A nanobody against a cyanobacterial BRK domain-containing protein, substitution by substitution

The target here is a BRK domain-containing protein from Cyanophyceae (cyanobacteria), and the sequence used may be only one domain of it. The binder is a nanobody, a single antibody domain that reaches its target mainly through three loops, CDR1, CDR2 and CDR3. The reported binding changes are a computational model's predictions, and so are the structures; none of it was observed in an experiment. Numbering simply runs along each chain as shown, not by an antibody scheme.

Target sequence: MTVVSIGVQGAYTWESYETNLQKLKDWLEQHPEYEVVGPPRRLFYNSPMTPESIKMSEVQIAIALNFPQSPLM

Starting nanobody: QVQLQESGGGLVQAGGSLRLSCAASGRTSSIGTMGWFRKAPGKEREFVAAILYNLDSIYYADSVKGRFAFSRDNAKNTVYLQMNSLKPEDTAVYYCVAGERSSLRLREPEFYDYWGQGTQVTVSS

A model of the two together, with the target as the first chain:
Amino acid sequence: MTVVSIGVQGAYTWESYETNLQKLKDWLEQHPEYEVVGPPRRLFYNSPMTPESIKMSEVQIAIALNFPQSPLM
Amino acid sequence: QVQLQESGGGLVQAGGSLRLSCAASGRTSSIGTMGWFRKAPGKEREFVAAILYNLDSIYYADSVKGRFAFSRDNAKNTVYLQMNSLKPEDTAVYYCVAGERSSLRLREPEFYDYWGQGTQVTVSS
């Protein structure tokens, strides 16, 4: 399974998620050959008790290669 | 396989509001994107707004941001376009569109597999 992803250090806030998700969406706009095959995923690597400055997470979008259809006239 | 039916168009004065609806029927589970285009006489079809379901993300043309609001009712396979602060330049036939592919080529009319018959929106001064 192919993903596009970005690793994130810091607190697990909604703002951080949205910011990094937007970076992935911007990348995908430049790569129309890919189809998005599922909803965005967030992976949390640390417990809630871990100090926020060292928390690690990841934002992923699952993709597949989507060949262009025949051009429409 | 998919039929789209628009409703809610009409005549409205500048500054007014309209709400467009589009109901999808047929093989609606195959829809990855859904949205709106518009065509004014003498102009090419213009992207208005669309959703990419897999990202739960809504995209707007710059000319309508802040005035139009896209929403959906998944239980009814219906999308809506709330059009506020309408201007004469918003006058057009509005088309509901749907595509099976889930990519960010949402602004290209050739991307969409299904088109409704259109509903007229006329904004007078």

The site on the target combines a helical stretch (K25, L28, E29) with the loop that follows it (P32 to P40), plus I61 on a strand and S70 in another loop. That makes it a mixed surface: a lysine and glutamates for charge, and leucine, valine, isoleucine and prolines for greasy contact.

In the starting model, CDR2 covered one side of this. The binder's N54 hydrogen-bonded to the backbone of the target's V36 and rested on V36 and G38, L55 sat against K25, V36, P40 and I61, and S57 hydrogen-bonded to K25. CDR3 covered the other side. S102 paired backbone to backbone with V36, L104 lay on K25, L28 and E29, and R105 sat against P32. Each variant below was built on the best design so far, which I'll call the incumbent.

The first variant combined two CDR3 substitutions, S102L and S103Y. This binder was predicted to bind more weakly than the incumbent, which was still the starting design. S102 had been making the backbone pairing with the target's V36, while S103 had only brushed P32 and Y34. The model gave no reliable placement for either new side chain, so it can't be said which contacts survived. Two small polar residues had become two bulky ones, and crowding is a plausible reason, but the pair doesn't show which substitution did the harm.

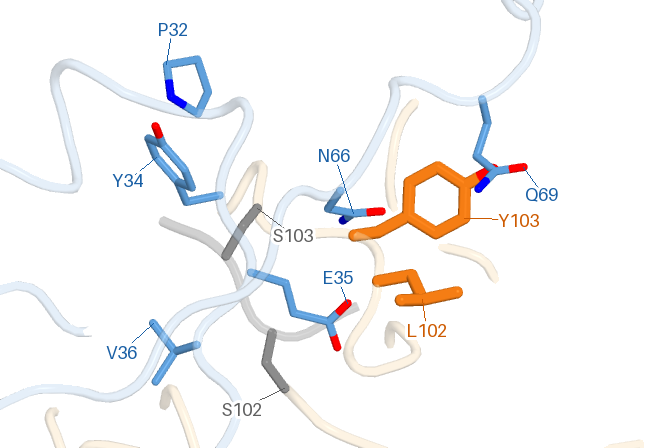
S102L and S103Y laid onto the earlier design's pose, with the old side chains in gray, the new ones in orange, and target residues including P32, Y34, E35 and V36 in blue. These views use one predicted model apiece and draw its polar contacts as dashes; the discussion ignores those that don't recur across predictions.

Next came S57V, in CDR2; the binder was now predicted to bind the target less readily. It was set aside. S57 had held a hydrogen bond to the target's K25. Valine is close to serine in size, but its side chain has nothing to hydrogen-bond with, so the loss of that bond is the likely reason. The position of V57 itself was not modelled dependably.

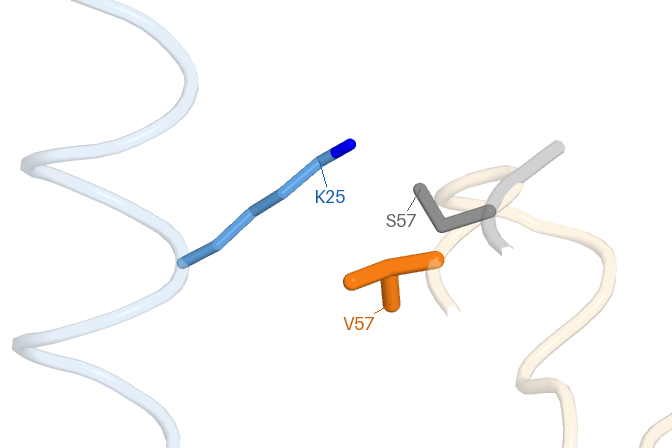
Close-up of S57V beside the target's K25.

The following variant changed CDR3 at two places, S102A and L104Y. With both in place, binding was predicted to rise, and this variant became the new incumbent. A102 kept the backbone pairing with the target's V36 and also rested against that residue. Y104 lay on L28 and E29, giving up the contact L104 had made with K25. Over in CDR2, L55 gained a backbone hydrogen bond to K25. A broad aromatic ring suits a surface that is part greasy and part polar, which may be what helped, though the two substitutions came together and the credit can't be divided.

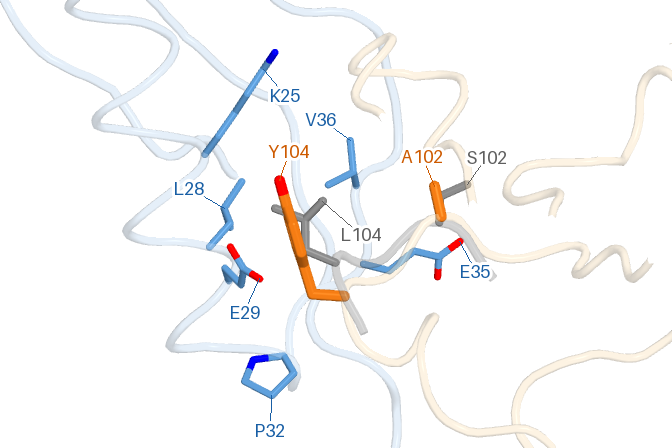
Close-up of S102A and L104Y, with target residues including K25, L28, E29 and V36.

Then Y104S was paired with R107M, both in CDR3. For a binder carrying the two, affinity for the target was predicted to fall a long way, so the incumbent stayed. Y104 had been lying on the target's L28 and E29, and R107 had formed a salt bridge with E29. Serine is too small to replace a tyrosine ring, and methionine has no charge to offer a glutamate. Either loss could account for the drop, and the model gave no trustworthy position for the new residues.

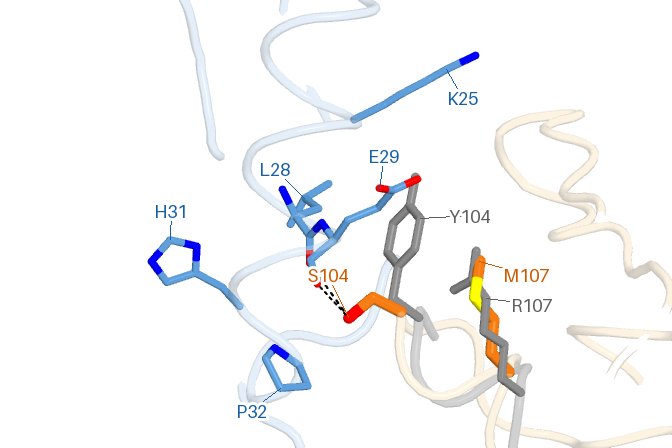
Close-up of Y104S and R107M, with target residues including L28, E29 and P32.

Attention moved to CDR2 with N54L and L55D together. Once both were in the sequence, affinity was predicted to be far lower, and neither was kept. N54 had used its side chain to hydrogen-bond to the backbone of the target's V36. L55 had been buried against K25, V36, P40 and I61. Leucine can't make N54's bond, and aspartate puts a negative charge where a greasy side chain had been lying against largely greasy neighbours. The second looks like the harsher change, but that is an inference, since the two were not separated and neither could be placed with confidence.

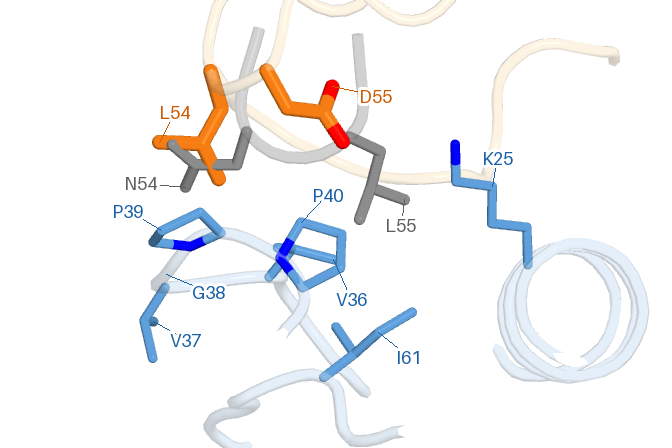
Close-up of N54L and L55D, with target residues including K25, V36, G38, P40 and I61.

A102L was evaluated next, a single substitution in CDR3. This binder was predicted to bind far more weakly than the incumbent. A102 paired with the backbone of the target's V36 and rested its small side chain there. Leucine is greasier, which might sound like an advantage beside a valine, but it is also larger, and the likely trouble is fitting that bulk in. The model didn't settle on a dependable position for L102. Alanine stayed.

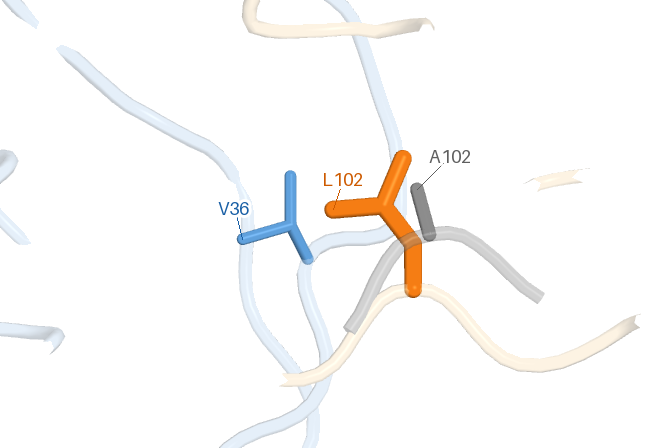
Close-up of A102L beside the target's V36.

The next variant carried R101P and A102K, neighbours in CDR3. The binder was now predicted to bind the target much less readily, and the incumbent was unchanged. R101 had rested on the target's E35 and hydrogen-bonded to N66, while A102 had its usual pairing with V36. Proline has neither arginine's charge nor its reach, and it also stiffens the chain. Lysine brought length and charge to a spot that had held a small residue. Both are reasonable suspects, and with no reliable pose for either, the result can't be pinned on one.

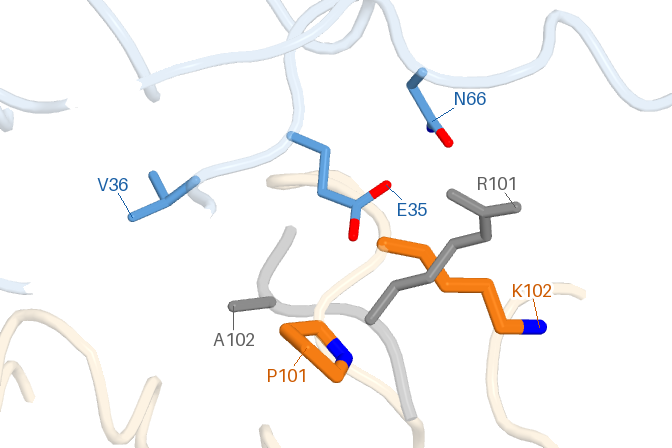
Close-up of R101P and A102K, with the target's E35, V36 and N66.

Y104F was a much gentler substitution, removing only the hydroxyl group from the ring. With it in place, binding was predicted to stay about level. F104 lay on the target's L28 and E29 just as Y104 had. The inference is that the aromatic ring does most of the work here and the hydroxyl adds little. With no gain to bank, the incumbent kept its tyrosine.

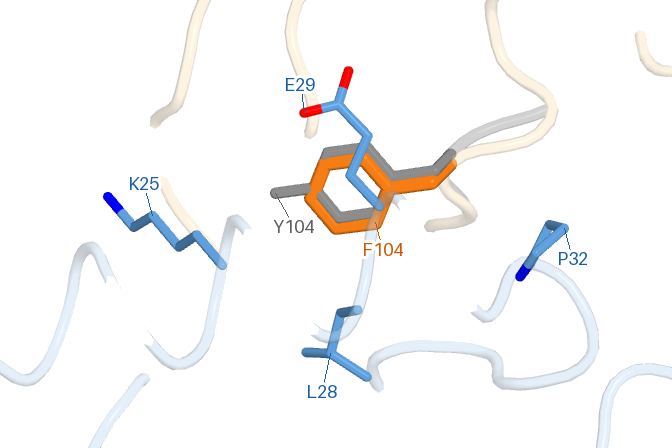
Close-up of Y104F, with the target's K25, L28, E29 and P32.

Back at the neighbouring position, the variant was A102W. With this substitution, the binder's affinity for the target was predicted to fall sharply, and alanine was retained. The residue being replaced was still the small one that paired with the backbone of the target's V36 and rested against it. Tryptophan is the largest side chain available, so overcrowding is again the simplest explanation, although W102 had no position solid enough to confirm it.

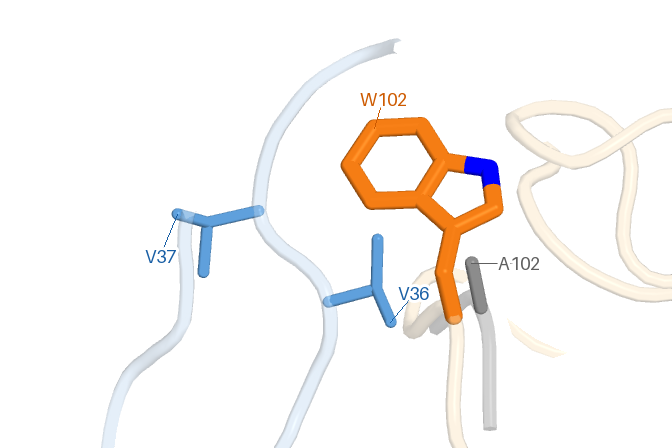
Close-up of A102W, with the target's V36 and V37.

N54Y put an aromatic residue into CDR2. Once it was in the sequence, affinity was predicted to be higher, and the variant became the incumbent. N54's hydrogen bond to the backbone of the target's V36 was gone. In exchange, Y54 spread over V36, V37, G38 and P39, a wider patch than asparagine had covered, and L52 nearby came to rest on V36. The likely reason is that a large, flat ring gains more from this stretch of valines, glycine and proline than the single hydrogen bond had given.

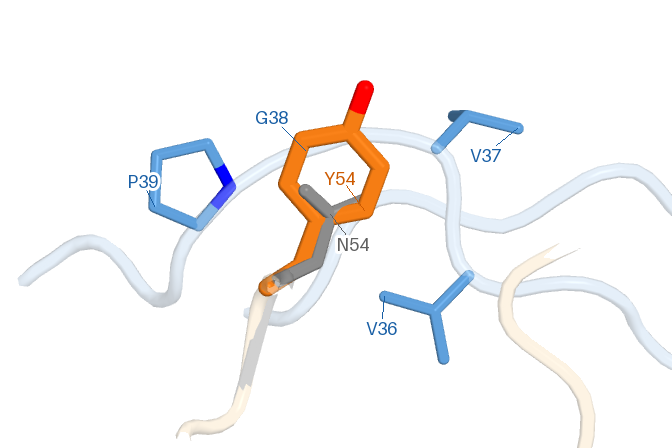
Close-up of N54Y, with the target's V36, V37, G38 and P39.

L106F, in CDR3, was evaluated next. This binder was predicted to bind about as strongly as the incumbent, and the substitution was not carried forward. Neither L106 nor F106 had a lasting contact with the target, which fits the flat result. The contact between L52 and the target's V36 disappeared in this model, apparently at little cost.

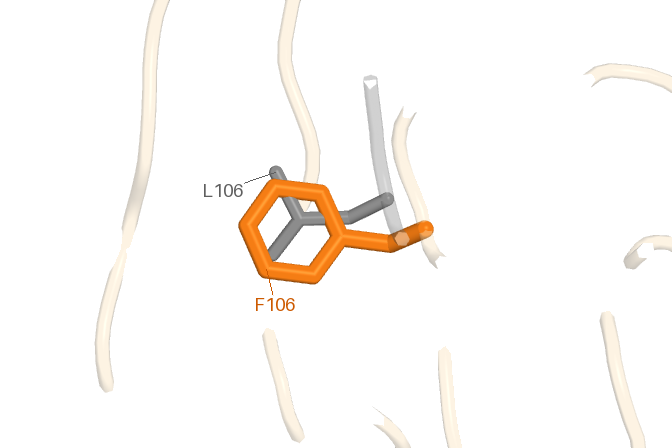
Close-up of L106F, where no target residue is close enough to be drawn.

Two CDR2 substitutions followed, L55V and Y59T. The binder was now predicted to bind the target less readily, and both were dropped. V55 kept the backbone hydrogen bond to the target's K25 and still touched P40 and I61, but it no longer rested on K25 or V36. S57 also lost its hydrogen bond to K25. Residue 59 only grazed E29 before and after. Valine is shorter than leucine, so the lost reach is the likely cause, with the caution that Y59T was present too.

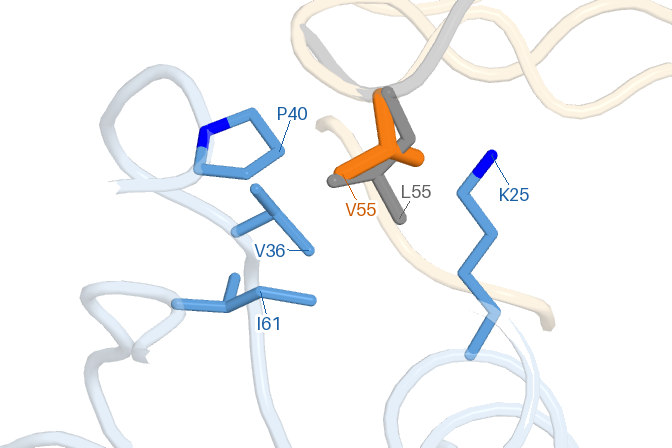
Close-up of L55V, with the target's K25, V36, P40 and I61.

E108L swapped a charged CDR3 residue for a greasy one. With it in place, binding was predicted to stay about level, so the incumbent did not change. Neither E108 nor L108 made a steady contact with the target, so there was little at the interface for the swap to disturb.

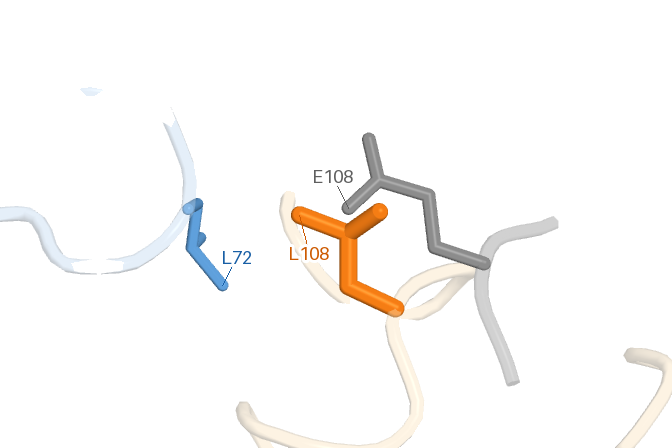
Close-up of E108L, with the target's L72.

L55M went back to the CDR2 leucine, this time alone. If the binder carried it, affinity for the target was predicted to fall a long way, and leucine stayed. This one is instructive because M55 still lay against the target's K25, V36, P40 and I61. What went missing was the backbone hydrogen bond from residue 55 to K25. Methionine is a longer, more flexible side chain, and it may not have let the loop sit in quite the same way.

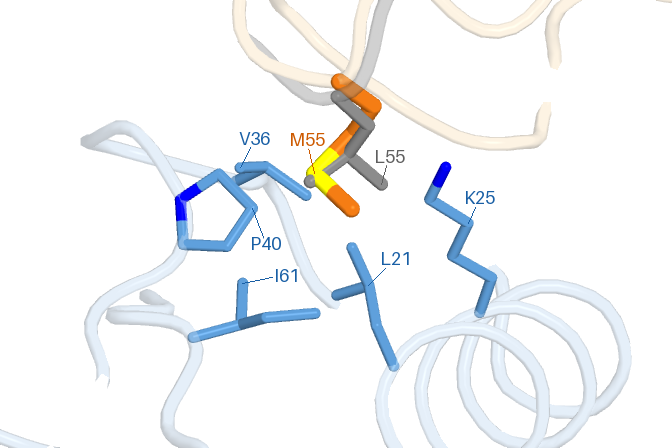
Close-up of L55M, with target residues including K25, V36, P40 and I61.

L55A was then combined with R101K, one substitution in each of the two main loops. Once both were in the sequence, affinity was predicted to be far lower, and the incumbent held. L55 had supplied the greasy contact with the target's K25, V36, P40 and I61, and R101 had rested on E35. Alanine is too small to fill leucine's place, which is probably a large part of the loss. Lysine keeps arginine's charge, but its own effect can't be read from this pair, and neither residue was placed reliably.

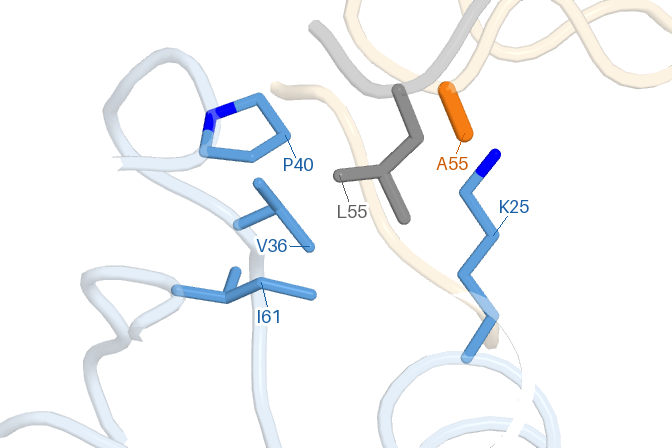
Close-up of L55A, with the target's K25, V36, P40 and I61.

E108L then returned, now together with G32K in CDR1. This binder was predicted to bind more strongly than the incumbent, and both substitutions were carried forward. Neither position made a steady contact with the target, before or after, and L52 even lost its touch on V36, so the contacts don't explain the gain. E108L alone had been about neutral on this same background, so the improvement appears to need G32K, whether by itself or in combination with L108.

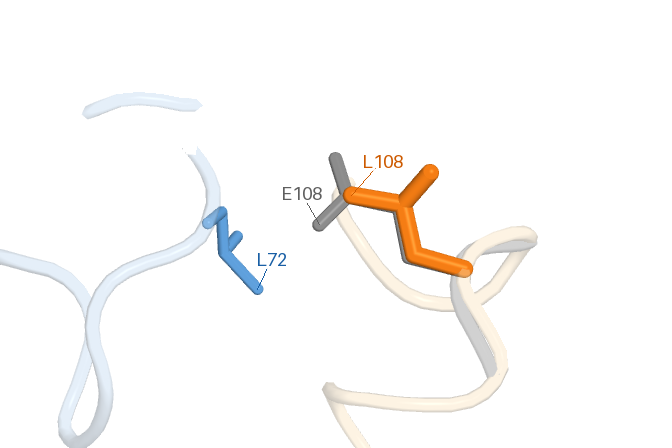
Close-up of E108L, with the old binder laid onto the new pose and the target's L72 shown.

A102L was tried again on this updated background. The binder was now predicted to bind the target less readily, so alanine remained. This time the pose was readable, and L102 made the same contacts as A102: the backbone pairing with the target's V36 and a resting contact on that residue. The contacts therefore don't account for the loss, but leucine had now fared worse than alanine on two backgrounds.

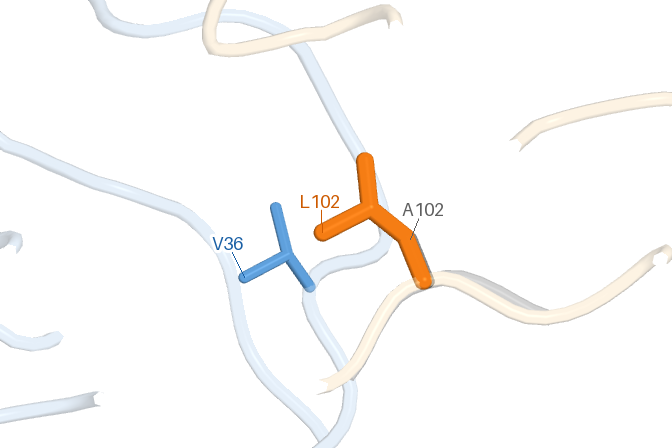
Close-up of A102L on the updated background, beside the target's V36.

At the same position came A102E. With it in place, binding was predicted to rise, and glutamate was carried forward. E102 also kept the backbone pairing with the target's V36 and rested on it, so the listed contacts again don't explain the change. Leucine and glutamate are not far apart in size, which makes glutamate's polarity and charge the likelier difference.

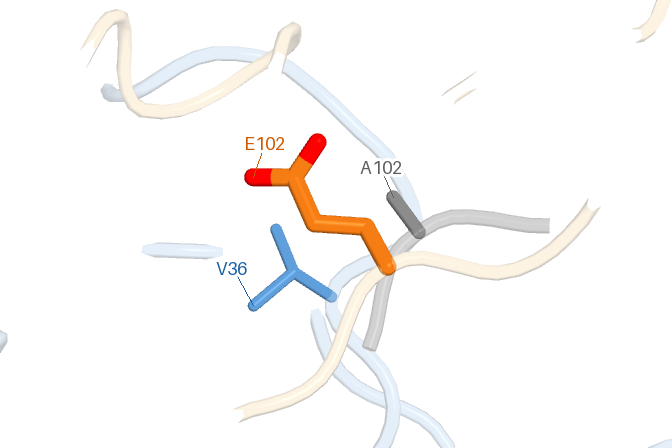
Close-up of A102E beside the target's V36.

That variant is the overall best of the series. Relative to the start it carries G32K, N54Y, S102E, L104Y and E108L, and it is predicted to bind far more strongly than the starting design.

Best design: QVQLQESGGGLVQAGGSLRLSCAASGRTSSIKTMGWFRKAPGKEREFVAAILYYLDSIYYADSVKGRFAFSRDNAKNTVYLQMNSLKPEDTAVYYCVAGERESYRLRLPEFYDYWGQGTQVTVSS

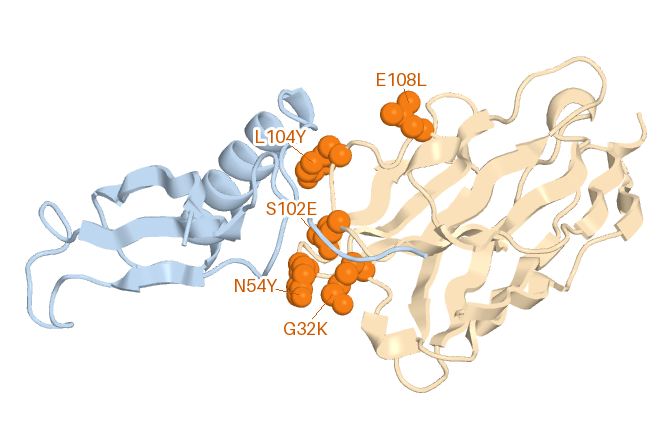
The whole complex, with the target in pale blue, the binder in pale orange, and the side chains that differ from the start as orange spheres.

So what does this target want from a binder? The predictions favor two loops gripping the stretch around the target's V36 from either side. In CDR2, position 54 favors a broad aromatic that can spread over V36, V37, G38 and P39. Position 55 favors leucine: methionine alone was costly, and valine, alanine and aspartate all sat in losing pairs. Position 57 favors a small residue that can hydrogen-bond to K25, since valine there was predicted to weaken binding.

In CDR3, position 102 keeps its backbone pairing with V36, and glutamate is the favored side chain. Leucine and tryptophan did worse than alanine there, while lysine was only seen alongside R101P, so its case is open. Position 104 favors an aromatic ring over L28 and E29, with tyrosine and phenylalanine about equal. R107, facing E29 in a salt bridge, and R101, resting on E35, look worth keeping, since positive charge suits those glutamates, but each was changed only together with another residue. R105 rests on P32 and was never varied.

Away from the contacts, positions 106 and 108 tolerated change with little effect, and G32K seems to help for reasons the interface doesn't show. The things to avoid are greasy bulk at 102, anything that shortens or reshapes the leucine at 55, and giving up the hydrogen bond to K25.